Interviewer: The target is a DUF4920 domain-containing protein from Flavobacteriaceae.

Its sequence is: MKYLVLTLGLLALATTSCAKKQDQQATEEVATTPTKEYETFGQDLDAQLPVLSKEEMWSKFDHLKEGDTLQVAFTSTIKEVCQKKGCWMQVDLDQDKSSFVRFKDYGFFAPMNAAGHEVVMQGKAFVSVVSIDELKHYAKDAGKSEAEIAAITEPKVTYAFEADGIAIAK

The starting minibinder is: GLTPAERRLLELMRRVRERGSEEDKRELARFVYRESRGPFDFRRMVRRVFRAAGRPDELFEEYMKNFPFDDFEDALDALIEVLRR

A model of the two together, with the target as the first chain:
């Protein structure tokens, strides 16, 4: 009875809201190099800002303290894009880490088929931490077993990036 | 008490509940996207606001129990569904 109500609601909502692509009006004309074509979204990238490699960006994230931000540009490969409307993506970092990327002000999105493509991003990097105690609290709320809760021994760390603009290689 | 951000969230949620226009939904989405630092922070804000507003415990509990941490859009769509019931 409680389960059936939520299941019906989720099914009705899950398939349609990410299909809108009004905010993906990208131009094909902007390229950051003459040998590769890029499609840009959001603000134009600042040509004077150095573009870090994904390994250099990992080094920055690894030294970032919770509560601090870093304005930076970096390049990476897109691992995954939100399949509803592209409102987030994950990109590679060093050490099998990923950066979770969101777009400034919900004002533009990534193409839903962009996984595997090179991207250059400019924006703010920060670290978000969910404590072990908080994770255990969520697990209890979700009805997880005592064994499952006890298995939570590390915090969840998110290497977050709020992009002002991105350029995706075609 | 609620923080200023949580009071604004309550106001935006009330607009979706009472009017439910596409613009109201977009304003809620933009606010949550801008003001939360991620899906866990969003869940925390919503829980505090629901408790302060006296929302039905059963519907709220099912939403919190099934909160989709991996998909912000699913979490937002489910919140809107709860508000419209």
């Amino acid at each position: 009875m409680k389960y059936l109500v939520l299941t019906l609601g989720l099914l009705a909502l899950a398939t349609t809201s990410c299909a809108k692509k009004q905010d993906q009006q990208a131009t094909e004309e902007v390229a950051t190099t003459p040998t590769k074509e890029y499609e840009t979204f959001g603000q134009d990238l600042d040509a004077q800002l150095p573009v870090l490699s994904k390994e250099e960006m990992w080094s920055k994230f690894d030294h970032l303290k919770e509560g601090d931000t870093l304005q930076v540009a970096f390049t990476s490969t897109i691992k995954e894009v939100c399949q509803k409307k592209g409102c987030w993506m994950q990109v590679d970092l060093d050490q099998d880490k990923s950066s979770f990327v969101r777009f400034k002000d919900y004002g533009f999105f990534a193409p839903m088929n962009a996984a595997g493509h090179e991207v250059v991003m400019q924006g703010k990097a920060f670290v978000s931490v969910v404590s072990i105690d908080e994770l255990k609290h969520y697990a209890k709320d979700a009805g997880k077993s005592e064994a499952e809760i006890a298995a939570i021994t590390e915090p969840k760390v998110t290497y977050a990036f709020e992009a002002d603009g991105i350029a995706i290689a075609k | 008490g609620l923080t200023p951000a949580e009071r604004r969230l309550l106001e935006l949620m009330r607009r979706v509940r009472e009017r439910g226009s596409e613009e109201d939904k977009r304003e809620l989405a933009r606010f949550v996207y801008r003001e939360s630092r991620g899906p866990f922070d969003f869940r925390r804000m919503v829980r505090r606001v629901f408790r302060a507003a006296g929302r039905p415990d059963e519907l709220f509990e099912e939403y919190m129990k099934n909160f989709p941490f991996d998909d912000f859009e699913d979490a937002l769509d489910a919140l809107i569904e709860v508000l419209r019931r």

Designer: Every structure and outcome here is computed, with nothing measured in a lab.

Interviewer: R7E reverses the charge of the binder's Arg7, in helix 1, which has no lasting contact with the target. How does this design bind compared with the start?

Designer: It is predicted to bind more weakly, and it has no reliable bound arrangement. The contacts don't explain why. The starting design remains the current lead.

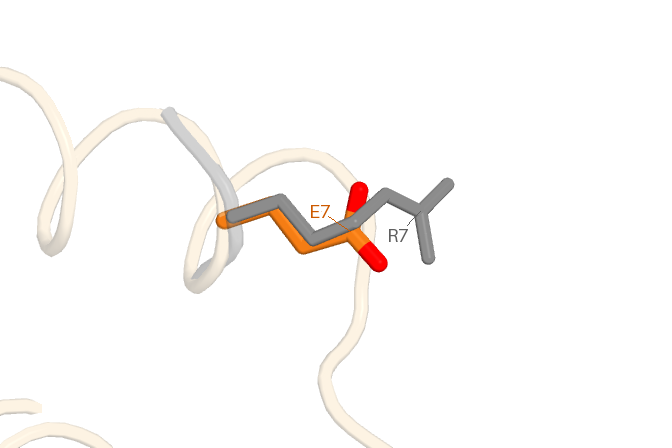
Close-up of R7E, with no target residue near enough to draw; in close-ups the old side chain is gray, the new one orange and target residues blue. Only one of the repeated predictions is pictured each time, with dashes for its possible hydrogen bonds; the text follows the consensus of the predictions, so the two can differ.

Interviewer: The binder's Tyr33, in helix 2, hydrogen-bonds to the backbone of target Cys87 and Phe103. It also lies against target Arg102 and Tyr106, and its own backbone bonds to that arginine. Should Y33I be avoided?

Designer: Yes, predicted binding drops, and the binder's placement becomes uncertain. Isoleucine has neither the ring nor the hydroxyl, so it probably cannot fill that space and reach the target's backbone.

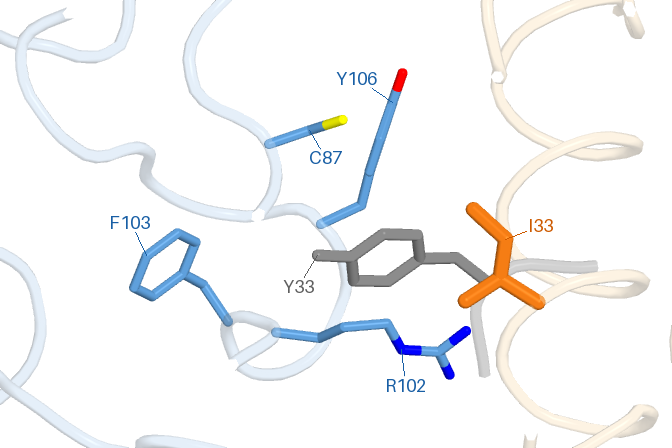
Y33I, overlaid on the earlier design's pose, with target Cys87, Arg102, Phe103 and Tyr106.

Interviewer: The binder's Phe72, in helix 5, only grazes target Trp88 and Arg102. In what direction, if any, would F72L move binding?

Designer: Downward, in the prediction, with no convincing pose. Such faint contacts don't account for the loss.

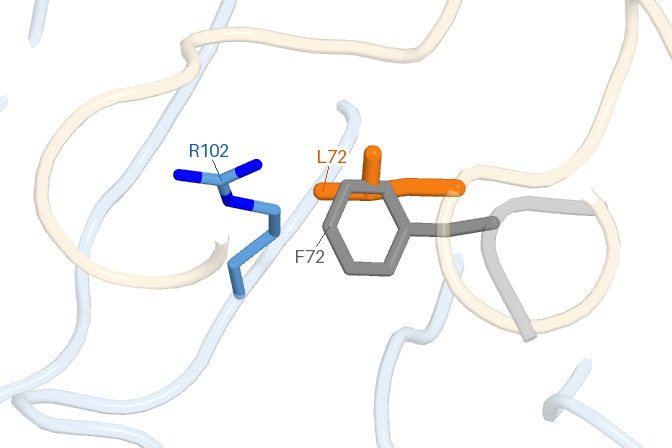
F72L, overlaid on the earlier design's pose, with target Arg102.

Interviewer: K65M replaces a helix 4 lysine that rests against target Ala142. How does it compare with the current lead?

Designer: It is expected to bind less tightly, and its docking is uncertain. Methionine keeps a long side chain but lacks the charge, so the charge may matter, although the alanine contact doesn't show why.

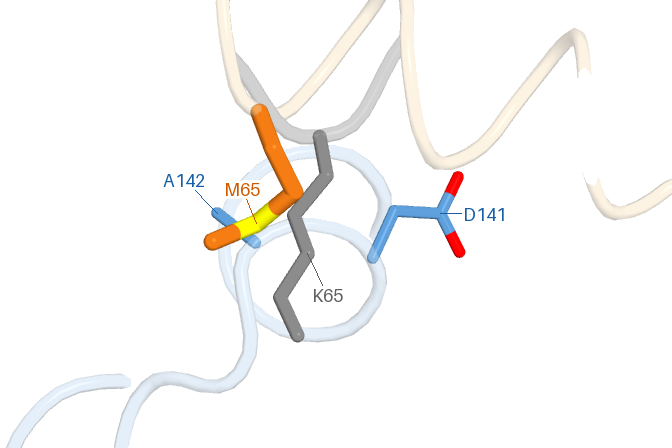
K65M beside target Asp141 and Ala142.

Interviewer: The binder's Phe69, in a loop, leans on target Tyr138. Is F69A a substitution to avoid?

Designer: Yes, modelled binding falls, and no dependable pose emerges. Alanine's methyl group is probably too small to replace the packing between two aromatic side chains.

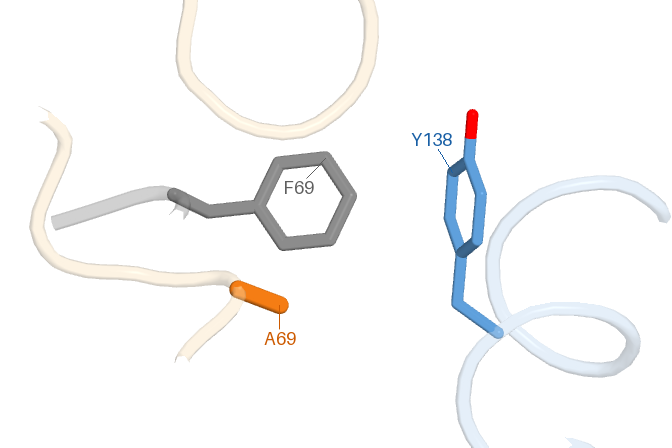
F69A beside target Tyr138.

Interviewer: In helix 5, the binder's Glu73 sits against target Lys84, Lys85, Cys87 and Tyr106, and hydrogen-bonds to that tyrosine. Which way, if any, does E73H move binding?

Designer: The prediction moves down, leaving the binding geometry unresolved. A carboxylate suits a site with two lysines and a hydrogen-bond donor, and a mostly neutral histidine likely matches it less well.

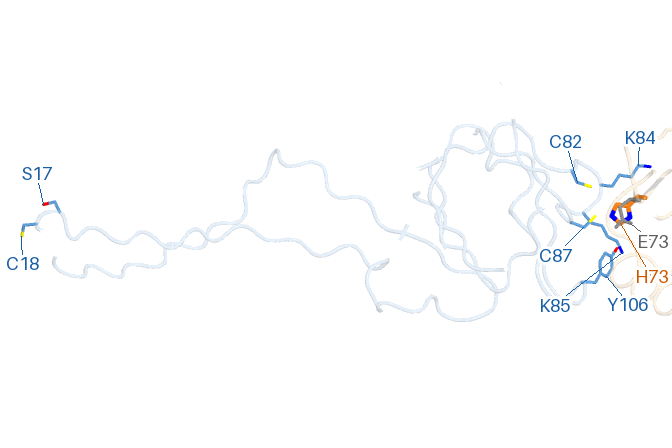
E73H with nearby target residues, including Cys82, Lys84, Lys85, Cys87 and Tyr106.

Interviewer: R85T changes the binder's C-terminal arginine, which makes no consistent target contact. How does this design bind?

Designer: More weakly than the current lead, by prediction, and without a trustworthy pose. No lost contact explains it. The current lead is still the starting sequence.

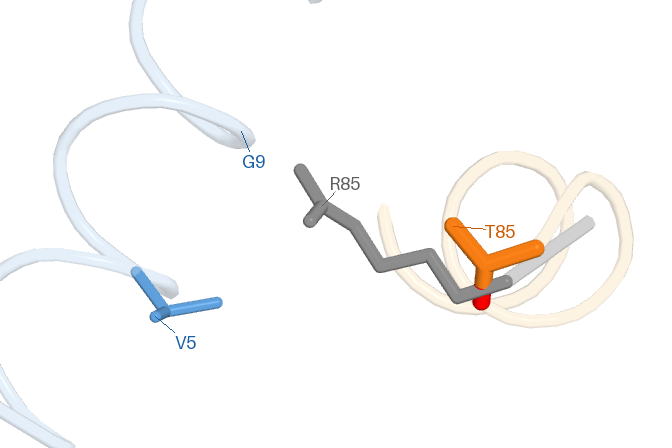
R85T, overlaid on the earlier design's pose, with target Val5 and Gly9.

Interviewer: The binder's Gly38, in the loop between helices 2 and 3, just brushes target Arg102. Should G38L be avoided?

Designer: No, it boosts predicted binding. Leu38 settles against Phe100, Phe126 and Thr158 on the target's strands. The pose shifts, and the backbone of binder Arg37 gains a hydrogen bond to target Arg102. Leucine probably covers a largely hydrophobic patch that glycine leaves bare. This design becomes the current lead.

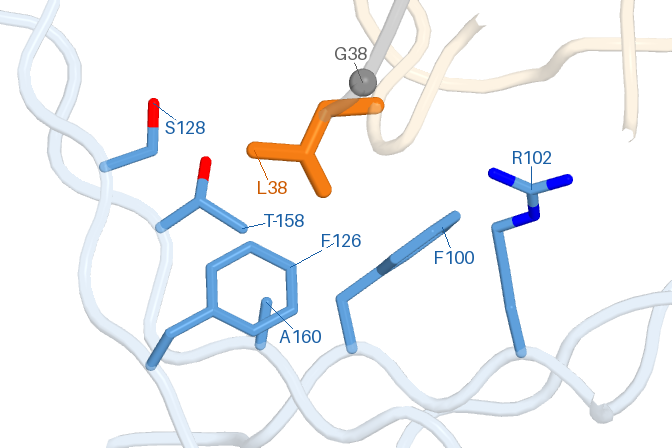
G38L among target Phe100, Arg102, Phe126, Ser128, Thr158 and Ala160.

Interviewer: In that lead, Arg43 of helix 3 lies against target Tyr138. In what direction, if any, does R43Y take binding?

Designer: Upward, as computed. The binder's Tyr43 meets the same target tyrosine, so the gain may come from an aromatic ring fitting there better than a flexible, charged chain. The current lead now carries G38L+R43Y.

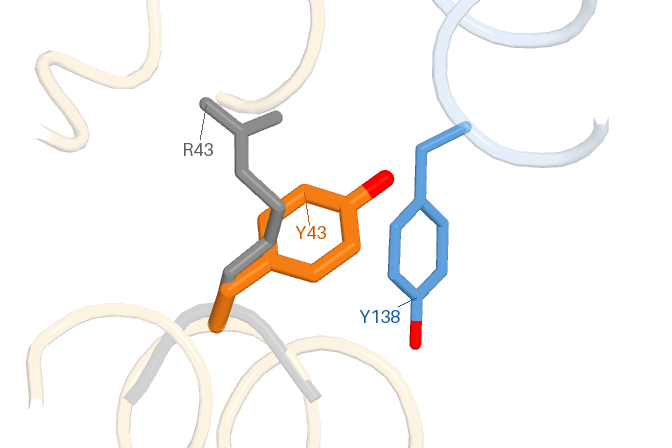
R43Y beside target Tyr138.

Interviewer: A29G removes the methyl group from a helix 2 alanine that touches target Tyr106. How does it compare?

Designer: It is predicted to bind about as well as the current lead. The binder's Gly29 loses that contact, while its Met64 picks up one with target Asp141. Either the methyl contributes little or the changes offset each other. The substitution is not kept.

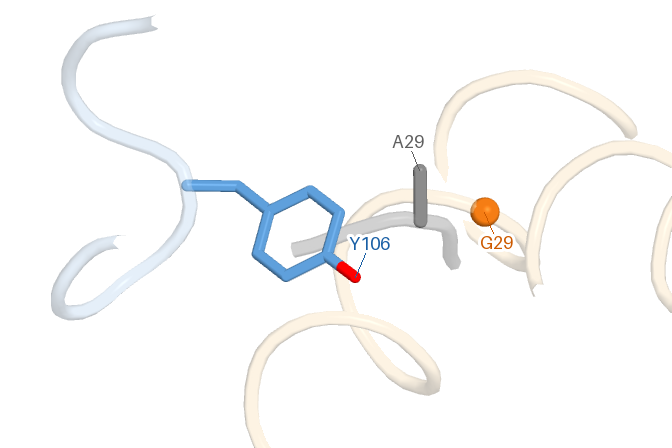
A29G beside target Tyr106.

Interviewer: In the current lead, Phe72 lightly skims target Cys87, Trp88 and Tyr106. Should F72N be avoided?

Designer: Not necessarily; it's about neutral in the prediction. The binder's Asn72 only grazes target Arg102. Elsewhere, binder Arg47 reaches target His137, and binder Met64 reaches target Tyr138 and Asp141. Meanwhile, binder Phe40 and Glu73 lose touch with target Leu135 and Lys85, respectively. These gains and losses may cancel, and the current lead keeps Phe72.

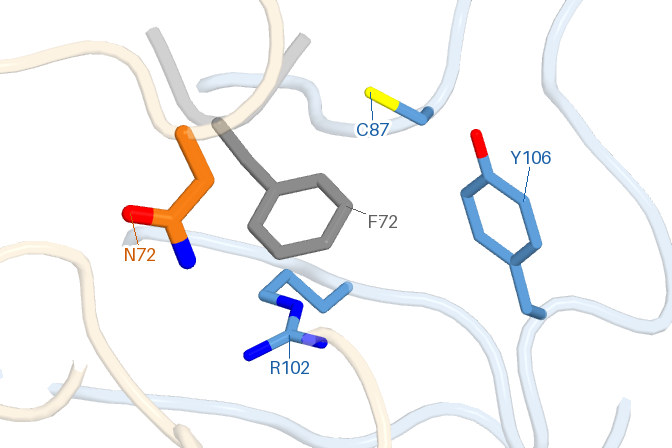
F72N with target Cys87, Arg102 and Tyr106.

Interviewer: The binder's Arg30, in helix 2, rests on target Tyr106. Would R30H move binding in either direction?

Designer: Predicted binding stays roughly put. Histidine rests on the same tyrosine, which suggests that this contact doesn't need arginine's length or charge. The current lead is unchanged.

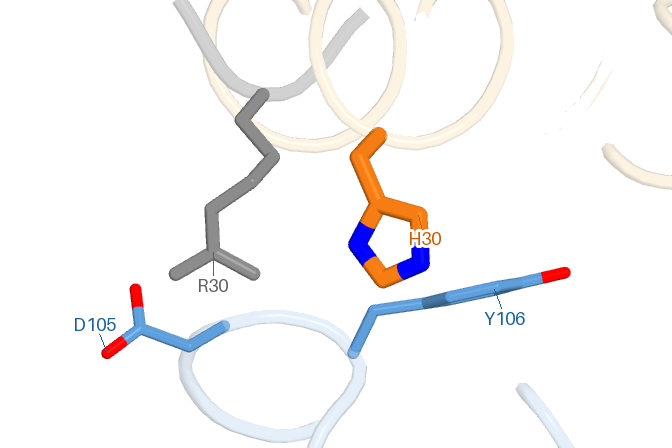
R30H with target Asp105 and Tyr106.

Interviewer: D71I replaces a binder loop aspartate that both touches target Trp88 and hydrogen-bonds to it. How does that design bind?

Designer: More weakly than the current lead, as modelled. Isoleucine still touches the tryptophan, but the hydrogen bond is gone. A polar partner seems to be worth more here than hydrophobic bulk, so Asp71 stays.

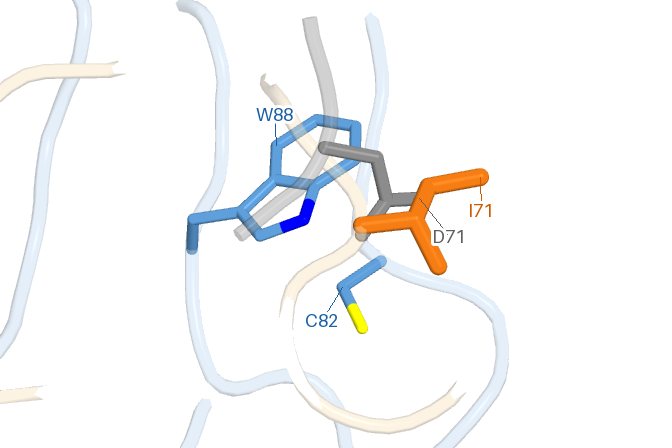
D71I with target Cys82 and Trp88.

Interviewer: F72M changes the binder phenylalanine that skims target Cys87, Trp88 and Tyr106. Is it one to avoid?

Designer: Yes, computed binding drops, so it is set aside. The methionine scarcely reaches target Arg102. Binder Arg47 gains a contact with target His137, but binder Tyr33 loses its hydrogen bonds to the backbone of target Cys87 and Phe103. That indirect loss may be the cause. With asparagine tolerated, and leucine unfavorable in the starting design, no simple rule of size or hydrophobicity fits this position.

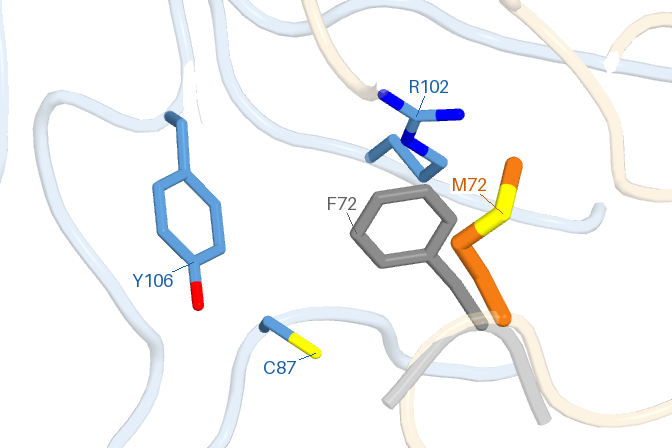
F72M with target Cys87, Arg102 and Tyr106.

Interviewer: The binder's Ser36, in the loop after helix 2, hydrogen-bonds through its backbone to target Arg102. In what direction, if any, would S36T move binding?

Designer: Upward, and by a large predicted margin. Thr36 keeps that backbone bond, and binder Phe72 now presses against target Cys87. Threonine's branched side chain may steady the loop, though the contacts alone don't explain so large a gain. The substitution joins the current lead.

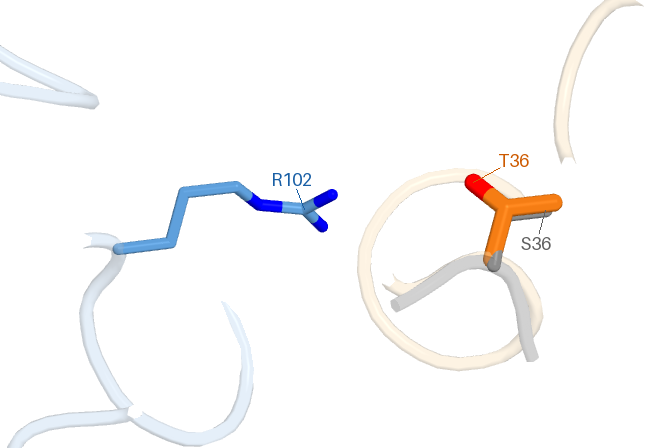
S36T beside target Arg102.

Interviewer: Which design is best overall?

Designer: S36T+G38L+R43Y. It is predicted to bind far better than the start, and its interface is modelled with confidence.

Its sequence is: GLTPAERRLLELMRRVRERGSEEDKRELARFVYRETRLPFDFYRMVRRVFRAAGRPDELFEEYMKNFPFDDFEDALDALIEVLRR

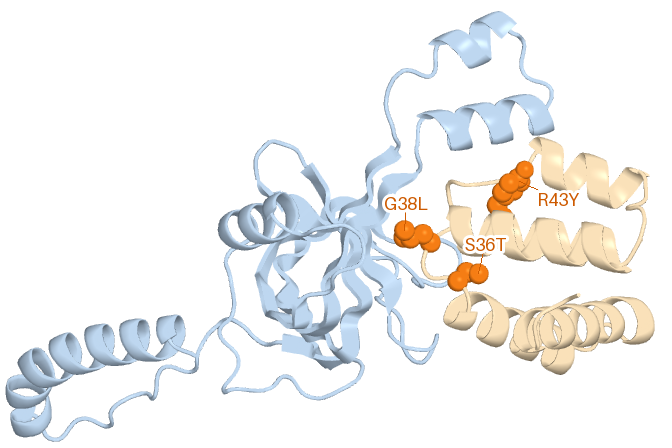
The whole final complex, with the target pale blue, the binder pale orange and the side chains changed by S36T+G38L+R43Y as orange spheres.

Interviewer: What does this target want from a binder?

Designer: The predictions favor a binder loop that offers backbone hydrogen bonds to target Arg102, with threonine at 36 and a hydrophobic leucine at 38 covering target Phe100 and Phe126. They favor aromatic side chains at binder positions 43 and 69 against target Tyr138, and tyrosine at 33 to reach the target's backbone. Acidic residues are preferred at binder position 71, bonding to target Trp88, and at 73, beside target Lys84, Lys85 and Tyr106. The final model also has salt bridges from binder arginines to target Asp105, Glu134 and Asp141, and from binder aspartates to target Lys84, though no substitution tests them.

Binder positions 29 and 30 look more forgiving, while 72 is hard to anticipate and is safest left as phenylalanine. The predictions argue against removing the binder's rings at 33 and 69, its carboxylates at 71 and 73, or its lysine at 65. They also caution against assuming that binder residues without lasting target contacts, such as Arg7 and Arg85, are free to change.